The target was a LysR family transcriptional regulator from Pseudomonadota, possibly a single domain of it.

Target sequence: MDRFLSIEAFVRVAETRSFAEAARQLGVTNSVVTHRVQQLERFIEAPLFHRSTRHVRLSEVGETYYKQCAEAVCMLTDLTAPMRG
Starting nanobody: QVQLQESGGGLVQAGGSLRLSCAASGRTSDIVATGWFRQAPGKEREFVAAIMWATGGPKYVDSVKGRFTISRDNSKNTVYLEMNSLKPEDTAVYYCGALLDVQRPPDDPRYYDYWGQGTQVTVSS

Backbone model:
């Protein structure tokens, strides 16, 4: 499992509230996004979303994990910023 | 306990450009997204653009796509709206807002907890 790709997929699904929109933004298929989120859920041994027929919602664990994952994504964004520090 | 301050508004001729800034202070670690909204006289506040702080993911209303660019700097406390090819219909007071709940859509002003005072943008023909 590429941990960063799975975290990135999770953060995008959380932000868009849609697996389809996350897939579009990441340039991958819906099944790839689903698989990456499932791999992350398997790794942490907890569900990250409560999916219904109407809404994608973060679980209680998902809400907590989003804050940690968002910090990690921000840090990587800063590391890729050109020569600014 | 988030404070927001817009700047960069002014008078510009059609086809011109302006850059708006939204500086956040206070408890900024809780901010998930910054949104720009605008309100013309007699109209309701409408969505213009938003940026997610974690990913830099932007969202735009269709009428500004290709003309406006939202971004944030490395400090993560200031968000910019670069407005190019301005039209008279872009004339409005522009407000920035802070969204604190990732589960709420960033294009709905009802879910924003904090707002700046607004900056006037006037586009003359």
């Amino acid at each position: 499992m590429d941990r960063f790709l799975s975290i990135e997929a999770f953060v995008r699904v959380a932000e868009t509230r849609s697996f389809a929109e996350a897939a579009r933004q990441l340039g991958v298929t819906n099944s790839v996004v689903t698989h990456r989120v499932q791999q992350l859920e398997r790794f942490i041994e907890a569900p990250l979303f409560h999916r219904s027929t109407r809404h994608v919602r973060l679980s209680e664990v998902g809400e907590t994990y989003y804050k940690q994952c968002a910090e990690a994504v921000c840090m990587l964004t800063d590391l890729t910023a050109p020569m600014r520090g | 306990q988030v404070q927001l301050q817009e700047s960069g508004g002014g008078l510009v001729q059609a086809g011109g450009s302006l850059r708006l800034s939204c500086a956040a202070s206070g408890r900024t670690s809780d901010i998930v997204a910054t949104g720009w909204f605008r309100q013309a006289p007699g109209k309701e506040r409408e969505f213009v653009a938003a940026i997610m702080w974690a990913t830099g993911g932007p969202k735009y209303v269709d009428s500004v796509k290709g003309r406006f660019t939202i971004s944030r700097d490395n400090s993560k406390n200031t968000v910019y709206l670069e407005m190019n090819s301005l039209k008279p219909e872009d004339t409005a007071v522009y407000y920035c807002g802070a969204l604190l709940d990732v589960q709420r859509p960033p294009d709905d002003p009802r879910y924003y907890d904090y707002w700046g005072q607004g900056t006037q943008v006037t586009v003359s023909s």

All structures and binding outcomes here were computed, and none has been tested by experiment.

### Design 1: Gln103→Asn

Had the binder taken on Gln103→Asn, the predicted result would have been no real change in binding, so the reference, here the starting nanobody, kept Gln103. Residue 103, counting straight along the chain, sits in CDR3. In the reference, its side chain lay against the target's Leu58 and hydrogen-bonded to that residue's backbone and to Glu63. Asn103 kept all of this and also leaned on the target's Arg57. The likely reason for the parity is that both side chains end in the same amide, so the shorter one could still serve the same polar partners.

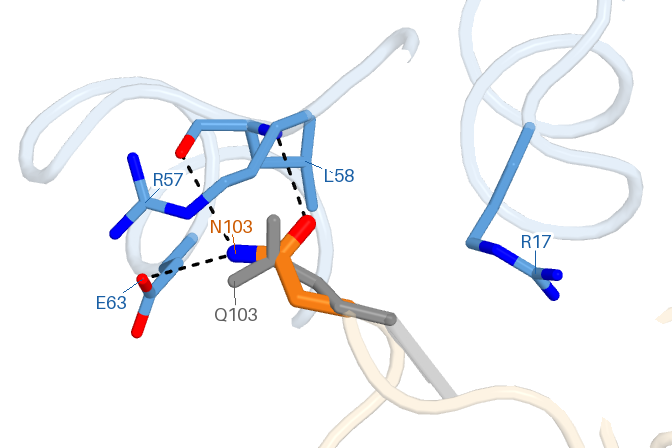
Gln103→Asn at the target's Arg17, Arg57, Leu58 and Glu63, with the old side chain in gray, the new one in orange and the target's residues in blue. Each close-up shows one of several predicted models, with close polar atoms joined by dashes; the discussion ignores those that don't recur across predictions.

### Design 2: Leu100→Glu

Leu100→Glu, applied to this binder, was predicted to yield a binder of the target equivalent to the reference, which stayed as it was. Residue 100 is in CDR3, but neither the leucine nor the glutamate made any lasting contact with the target. Exchanging a greasy side chain for a charged one is a drastic change, and its small predicted effect probably reflects that distance from the interface.

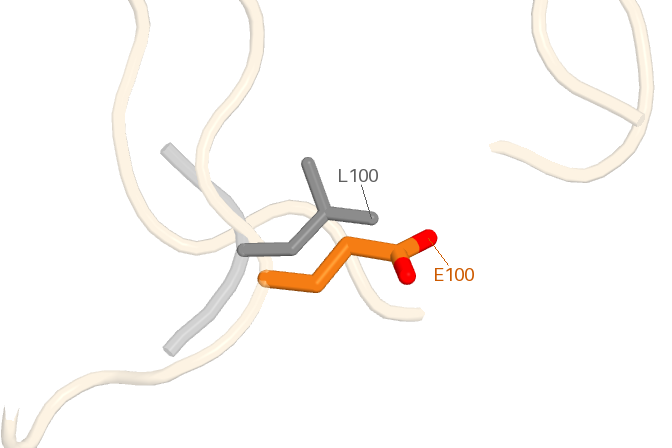
Leu100→Glu in CDR3, with no target residue close enough to be drawn.

### Design 3: Arg104→Gly

Binding to the target was examined for the Arg104→Gly variant, and the predicted result was a loss relative to the reference, so Arg104 stayed. This CDR3 arginine only grazed the target's Arg17, and Gly104 did the same. Removing a positive charge near another might have been expected to help, yet the prediction went the other way. The contacts do not explain why.

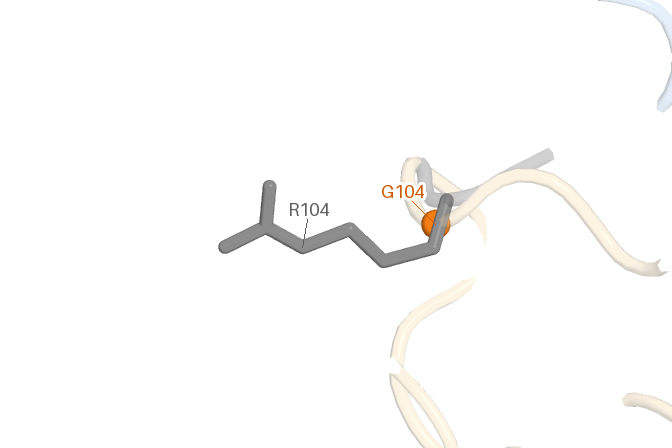
Arg104→Gly in CDR3, with no target residue close enough to be drawn.

### Design 4: Pro105→Phe

Introduced into the binder, Pro105→Phe gave a predicted affinity that was compromised, and the substitution was not carried forward. In the reference, Pro105 of CDR3 had only a marginal touch on the target's Arg17. Phe105 lay fully against that arginine. Nearby, the binder's Gln103 gained a backbone hydrogen bond to Arg17 and contact with Glu63. On contacts alone this looks like a richer interface, so they do not account for the predicted loss. One possibility is that the large aromatic ring was costly to accommodate.

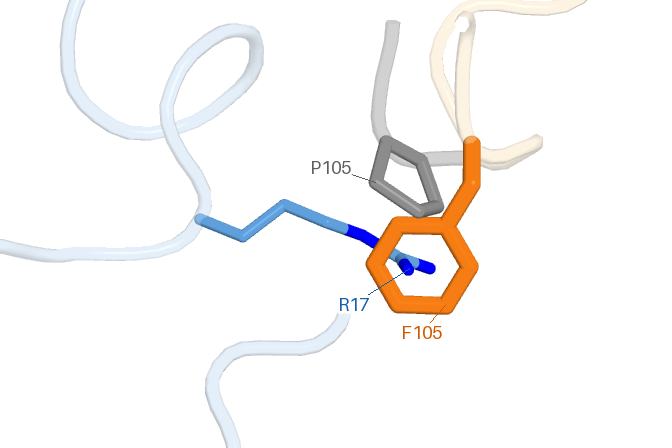
Pro105→Phe beside the target's Arg17.

### Design 5: Met52→Asn

By the model's reckoning, the Met52→Asn variant was a far weaker binder than the reference, which kept Met52. Residue 52 is in CDR2, where the methionine rested against the target's Glu15. With asparagine there, the model could not settle on a reliable placement, so no contacts can be read for Asn52. A plausible reason is that this shorter, polar side chain offers less surface to lay against the target than methionine does.

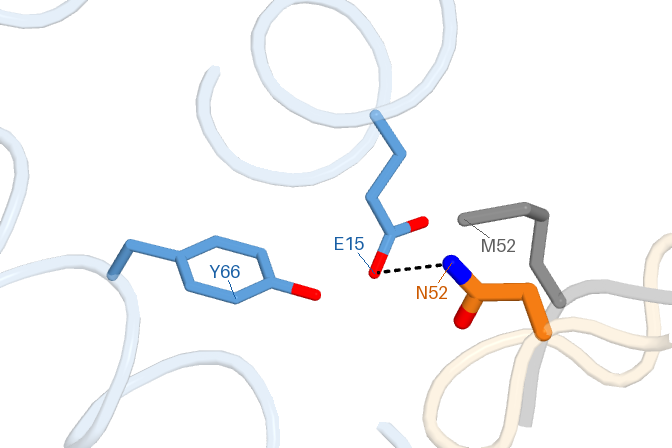
Met52→Asn near the target's Glu15 and Tyr66.

### Design 6: Met52→Tyr

Met52→Tyr against the reference, on predicted binding: advantage to the variant. Tyr52 was carried forward into a new reference. The CDR2 side chain still lay against the target's Glu15, as methionine had, but it now also formed a hydrogen bond to that residue's backbone. Tyrosine probably suits this spot because it pairs a broad aromatic surface with a polar hydroxyl, where methionine supplies only the surface.

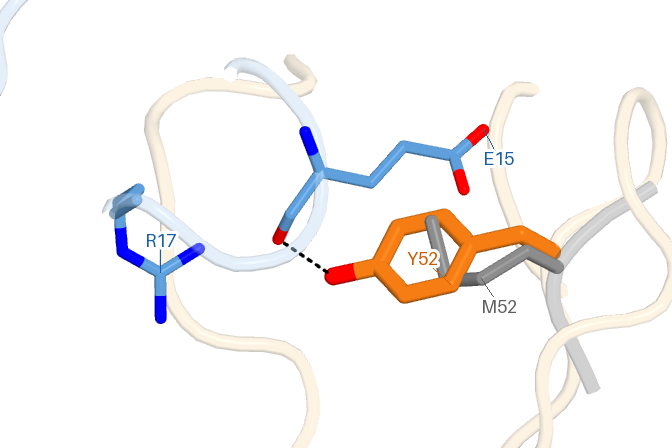
Met52→Tyr near the target's Glu15 and Arg17.

### Design 7: Ala54→Pro

Had the binder taken on Ala54→Pro, the predicted result would have been a loss of binding, so the reference kept Ala54 alongside Tyr52. Ala54, in CDR2, sat against Ala70 on a helix of the target. Pro54 kept that contact and added Val73 from the same helix. The extra nonpolar contact did not translate into stronger predicted binding, and the listed contacts do not say why. The bulkier residue may simply have fitted less well.

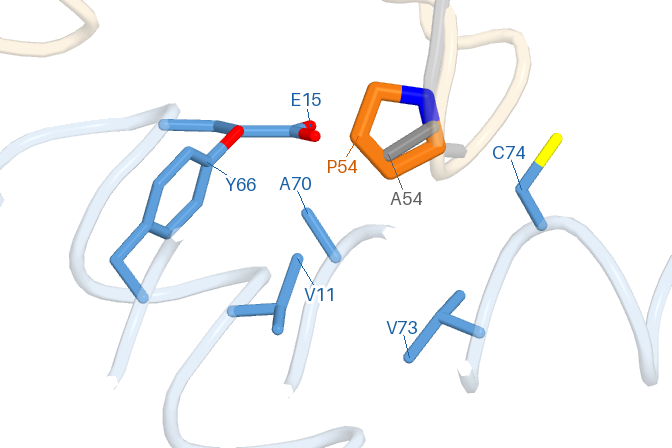
Ala54→Pro near the target's Val11, Glu15, Tyr66, Ala70, Val73 and Cys74.

### Design 8: Leu100→Met

Leu100→Met, applied to this binder, was predicted to yield a binder equivalent to the reference, and Leu100 remained. As with the glutamate tried earlier at this CDR3 position, neither the old nor the new side chain had a lasting contact with the target. Methionine is also close to leucine in size and greasiness, so little change is unsurprising.

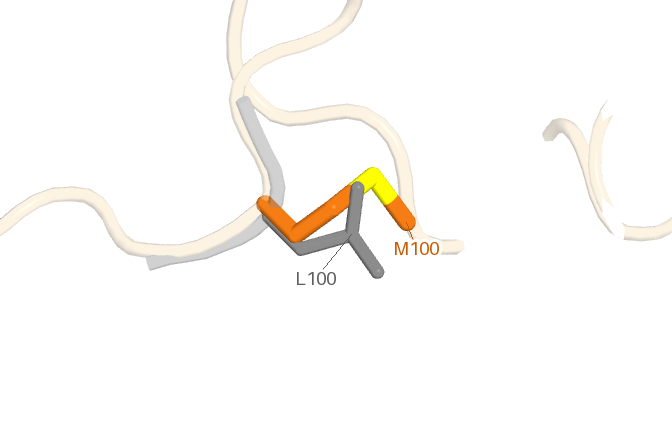
Leu100→Met in CDR3, with no target residue close enough to be drawn.

### Design 9: Tyr52→Asn with Thr55→Ser

Binding to the target was examined for the variant carrying Tyr52→Asn and Thr55→Ser, and the predicted result was a loss relative to the reference. Both CDR2 substitutions were dropped. Asn52 still lay against the target's Glu15 but lost the hydrogen bond to its backbone. Ser55 kept threonine's hydrogen bond to Glu15 and its contact with Arg12, but no longer rested against Glu15. Both new side chains are smaller, which probably thinned the contact around Glu15. The pair cannot show how much each contributed, although asparagine at 52 had also been predicted to do badly alone, in place of methionine.

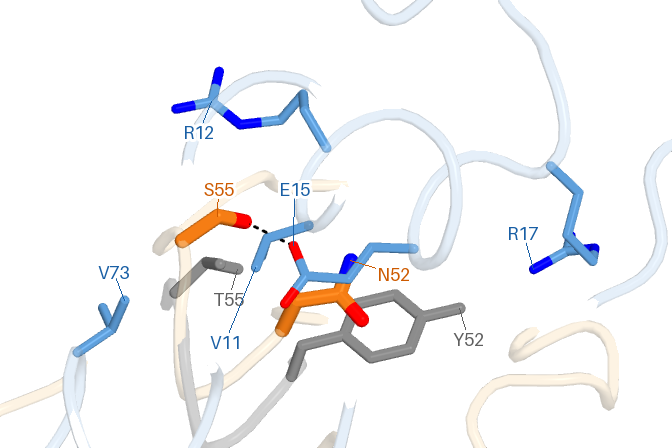
Tyr52→Asn and Thr55→Ser near the target's Val11, Arg12, Glu15, Arg17 and Val73.

### Design 10: Trp53→Val

Introduced into the binder, Trp53→Val gave a predicted affinity that was conserved, and the reference kept Trp53. This CDR2 tryptophan had only a glancing contact with the target's Cys74, and so did Val53. Losing a large aromatic side chain probably mattered little because so little of it was engaged with the target.

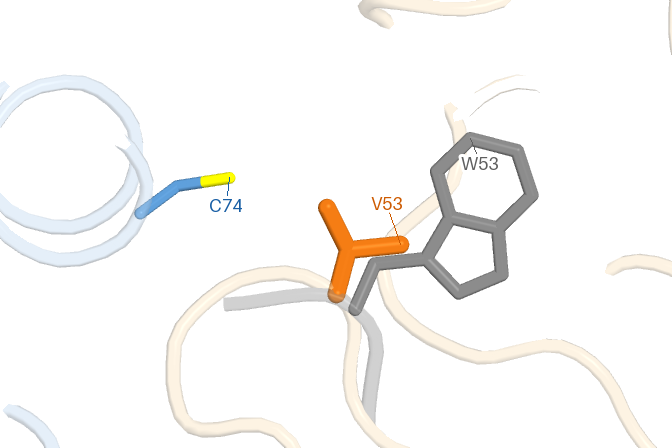
Trp53→Val beside the target's Cys74.

### Design 11: Gln103→Asn with Tyr112→Ile

By the model's reckoning, the variant with Gln103→Asn and Tyr112→Ile was a stronger binder than the reference, and both CDR3 substitutions were carried forward. Asn103 kept the side-chain hydrogen bonds to the target's Glu63 and to the backbone of Leu58. It exchanged packing against Glu63 for contact with Arg57. Residue 112 had no lasting target contact before or after.

Other parts of the binder shifted too. Ala54 gained a backbone-to-backbone hydrogen bond with the target's Cys74, and Arg72 a salt bridge with Asp78. Less favorably, Asp101 came near the like-charged Glu63, and Val102 lost its contact with Glu15. The new salt bridge and hydrogen bond may have helped, but the gain cannot be assigned to either substitution. Gln103→Asn alone had been predicted neutral when Met52 was still present, and Tyr112→Ile was not tried alone.

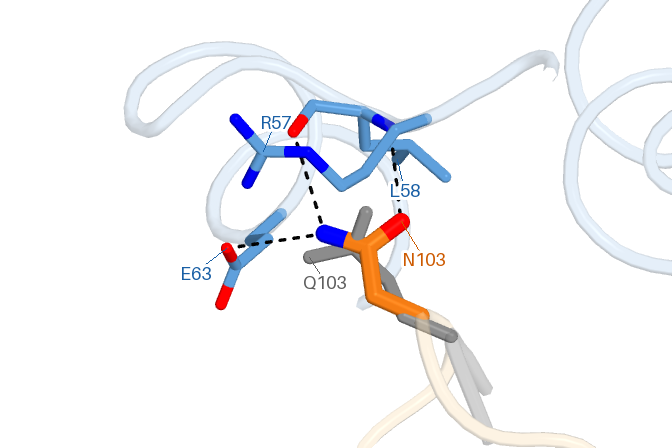
Gln103→Asn near the target's Arg57, Leu58 and Glu63.

### Design 12: Asp101→Asn

Asp101→Asn against the reference, on predicted binding: a tie, and Asp101 stayed. In the reference, this CDR3 aspartate sat near the target's Glu63, negative beside negative. Asn101 removed the clash of charge and made only slight contact with Glu63. Meanwhile, the binder's Lys59 came near the target's Arg17, creating a new pairing of like charges. One repulsion may have replaced another, which would fit the predicted tie.

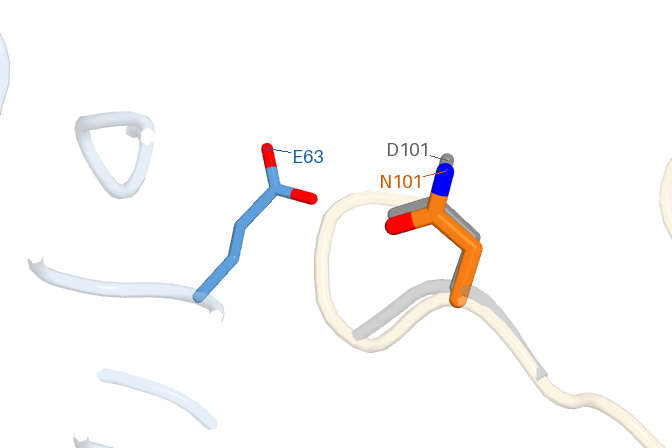
Asp101→Asn beside the target's Glu63.

### Design 13: Val102→Ser

Had the binder taken on Val102→Ser, the predicted result would have been a loss of binding, so Val102 stayed. In the reference, this CDR3 valine lay against the target's Ala14, Leu58 and Tyr66. Ser102 kept only Tyr66, though its backbone gained a hydrogen bond to Arg17. Serine is smaller and more polar, and the lost nonpolar contact probably outweighed the added hydrogen bond.

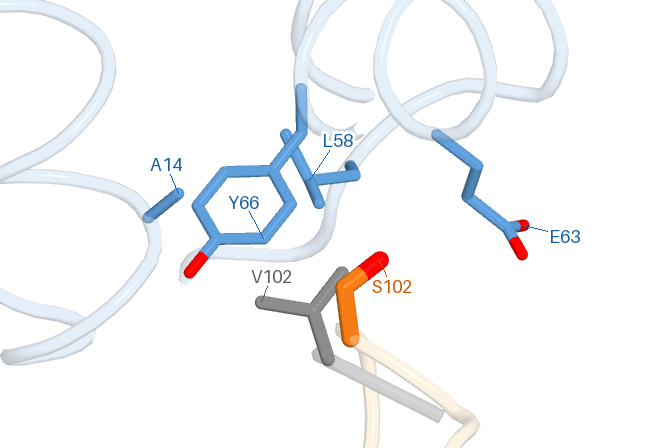
Val102→Ser near the target's Ala14, Leu58, Glu63 and Tyr66.

### Design 14: Val102→Trp with Asn103→Phe

Val102→Trp and Asn103→Phe, applied together to this binder, were predicted to yield a far looser binder of the target, and neither was kept. The reference had valine against Ala14, Leu58 and Tyr66, and asparagine bonded to Glu63 and the backbone of Leu58. The model found no dependable placement for the two aromatic residues, so their contacts cannot be described. Two large side chains may have been too much for this part of the interface, but the pair does not reveal which did more harm.

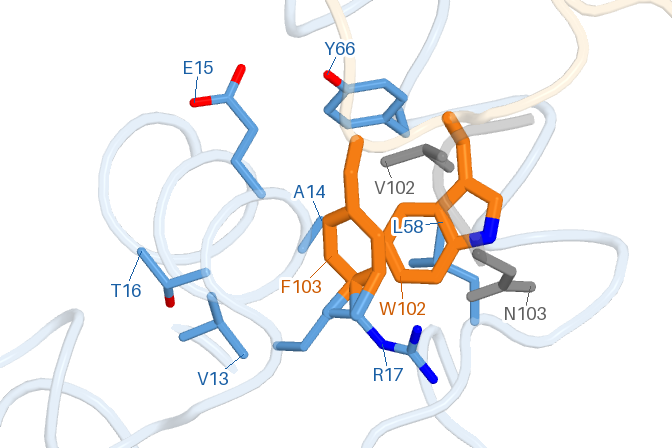
Val102→Trp and Asn103→Phe near the target's Val13, Ala14, Glu15, Thr16, Arg17, Leu58 and Tyr66.

### Design 15: Ile31→Thr

Binding to the target was examined for the Ile31→Thr variant, and the predicted result was a gain over the reference. Thr31 was carried forward. Residue 31 is in CDR1, and neither isoleucine nor threonine made a lasting contact with the target. The substitution replaced a greasy side chain with a smaller, more polar one, but the contacts give no reason for the predicted gain.

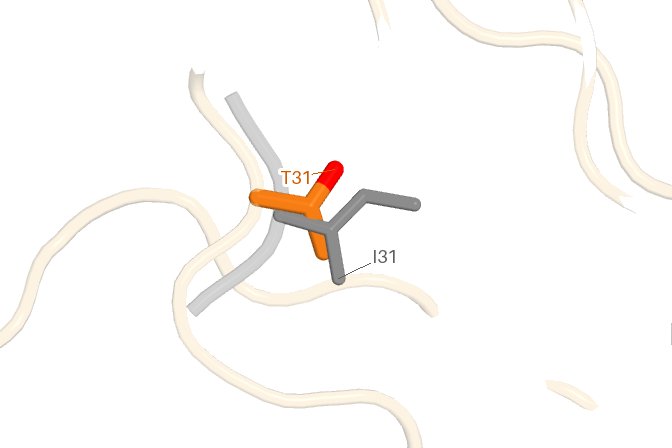
Ile31→Thr in CDR1, with no target residue close enough to be drawn.

### Design 16: Val102→Asn with Pro105→Tyr

Introduced into the binder together, Val102→Asn and Pro105→Tyr gave a predicted affinity that was severely compromised, and the reference kept Val102 and Pro105. Val102 now lay against the target's Ala14 and Tyr66, with a backbone hydrogen bond to Arg17. Asn102 kept that bond and the Tyr66 contact, lost Ala14, and gained contacts with Leu58 and Glu63, including a side-chain hydrogen bond to Glu63's backbone. Tyr105 lay against Arg17, and the backbone of Asn103 also bonded to Arg17. The contacts grew in number, so they do not explain the large predicted loss, and the pair leaves the blame unassigned.

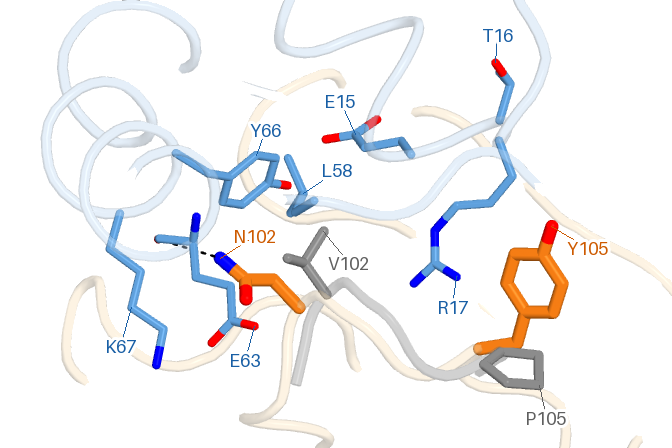
Val102→Asn and Pro105→Tyr near the target's Glu15, Thr16, Arg17, Leu58, Glu63, Tyr66 and Lys67.

### The best design and what this target wants

The best design carried Ile31→Thr, Met52→Tyr, Gln103→Asn and Tyr112→Ile, and was predicted to bind far better than the starting nanobody.

Final sequence: QVQLQESGGGLVQAGGSLRLSCAASGRTSDTVATGWFRQAPGKEREFVAAIYWATGGPKYVDSVKGRFTISRDNSKNTVYLEMNSLKPEDTAVYYCGALLDVNRPPDDPRYIDYWGQGTQVTVSS

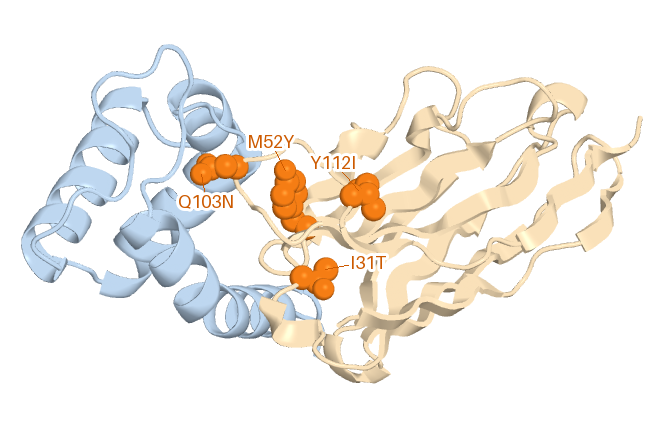
The whole final complex, with the target in pale blue, the binder in pale orange and the substituted side chains as orange spheres.

The predictions favor a CDR2 that grips the target's Glu15 and a CDR3 that reaches Leu58, Glu63 and Tyr66. At 52, they favor a broad aromatic side chain that can also hydrogen-bond, and they disfavor asparagine. At 54, small alanine was preferred to proline. At 55, threonine served well through Arg12 and Glu15; serine was tried only alongside a change at 52, so its own cost is unknown.

In CDR3, position 102 favored a compact, nonpolar valine. Serine alone was predicted to weaken binding, while tryptophan and asparagine appeared only in pairs that fared far worse. Position 103 wants an amide that can reach Glu63 and the backbone of Leu58. Pro105 is best left alone, since phenylalanine was predicted to hurt and tyrosine belonged to a failing pair. Arg104 is also worth keeping, though the reason is unclear.

Positions 53, 100 and 101 tolerated the substitutions tried. Positions 31 and 112 show that residues without direct contact can still matter to the prediction, with the caution that Ile112 was tested only together with Asn103. Above all, added contacts were no guarantee: proline at 54 and phenylalanine at 105 both touched more of the target, yet were predicted to bind less well.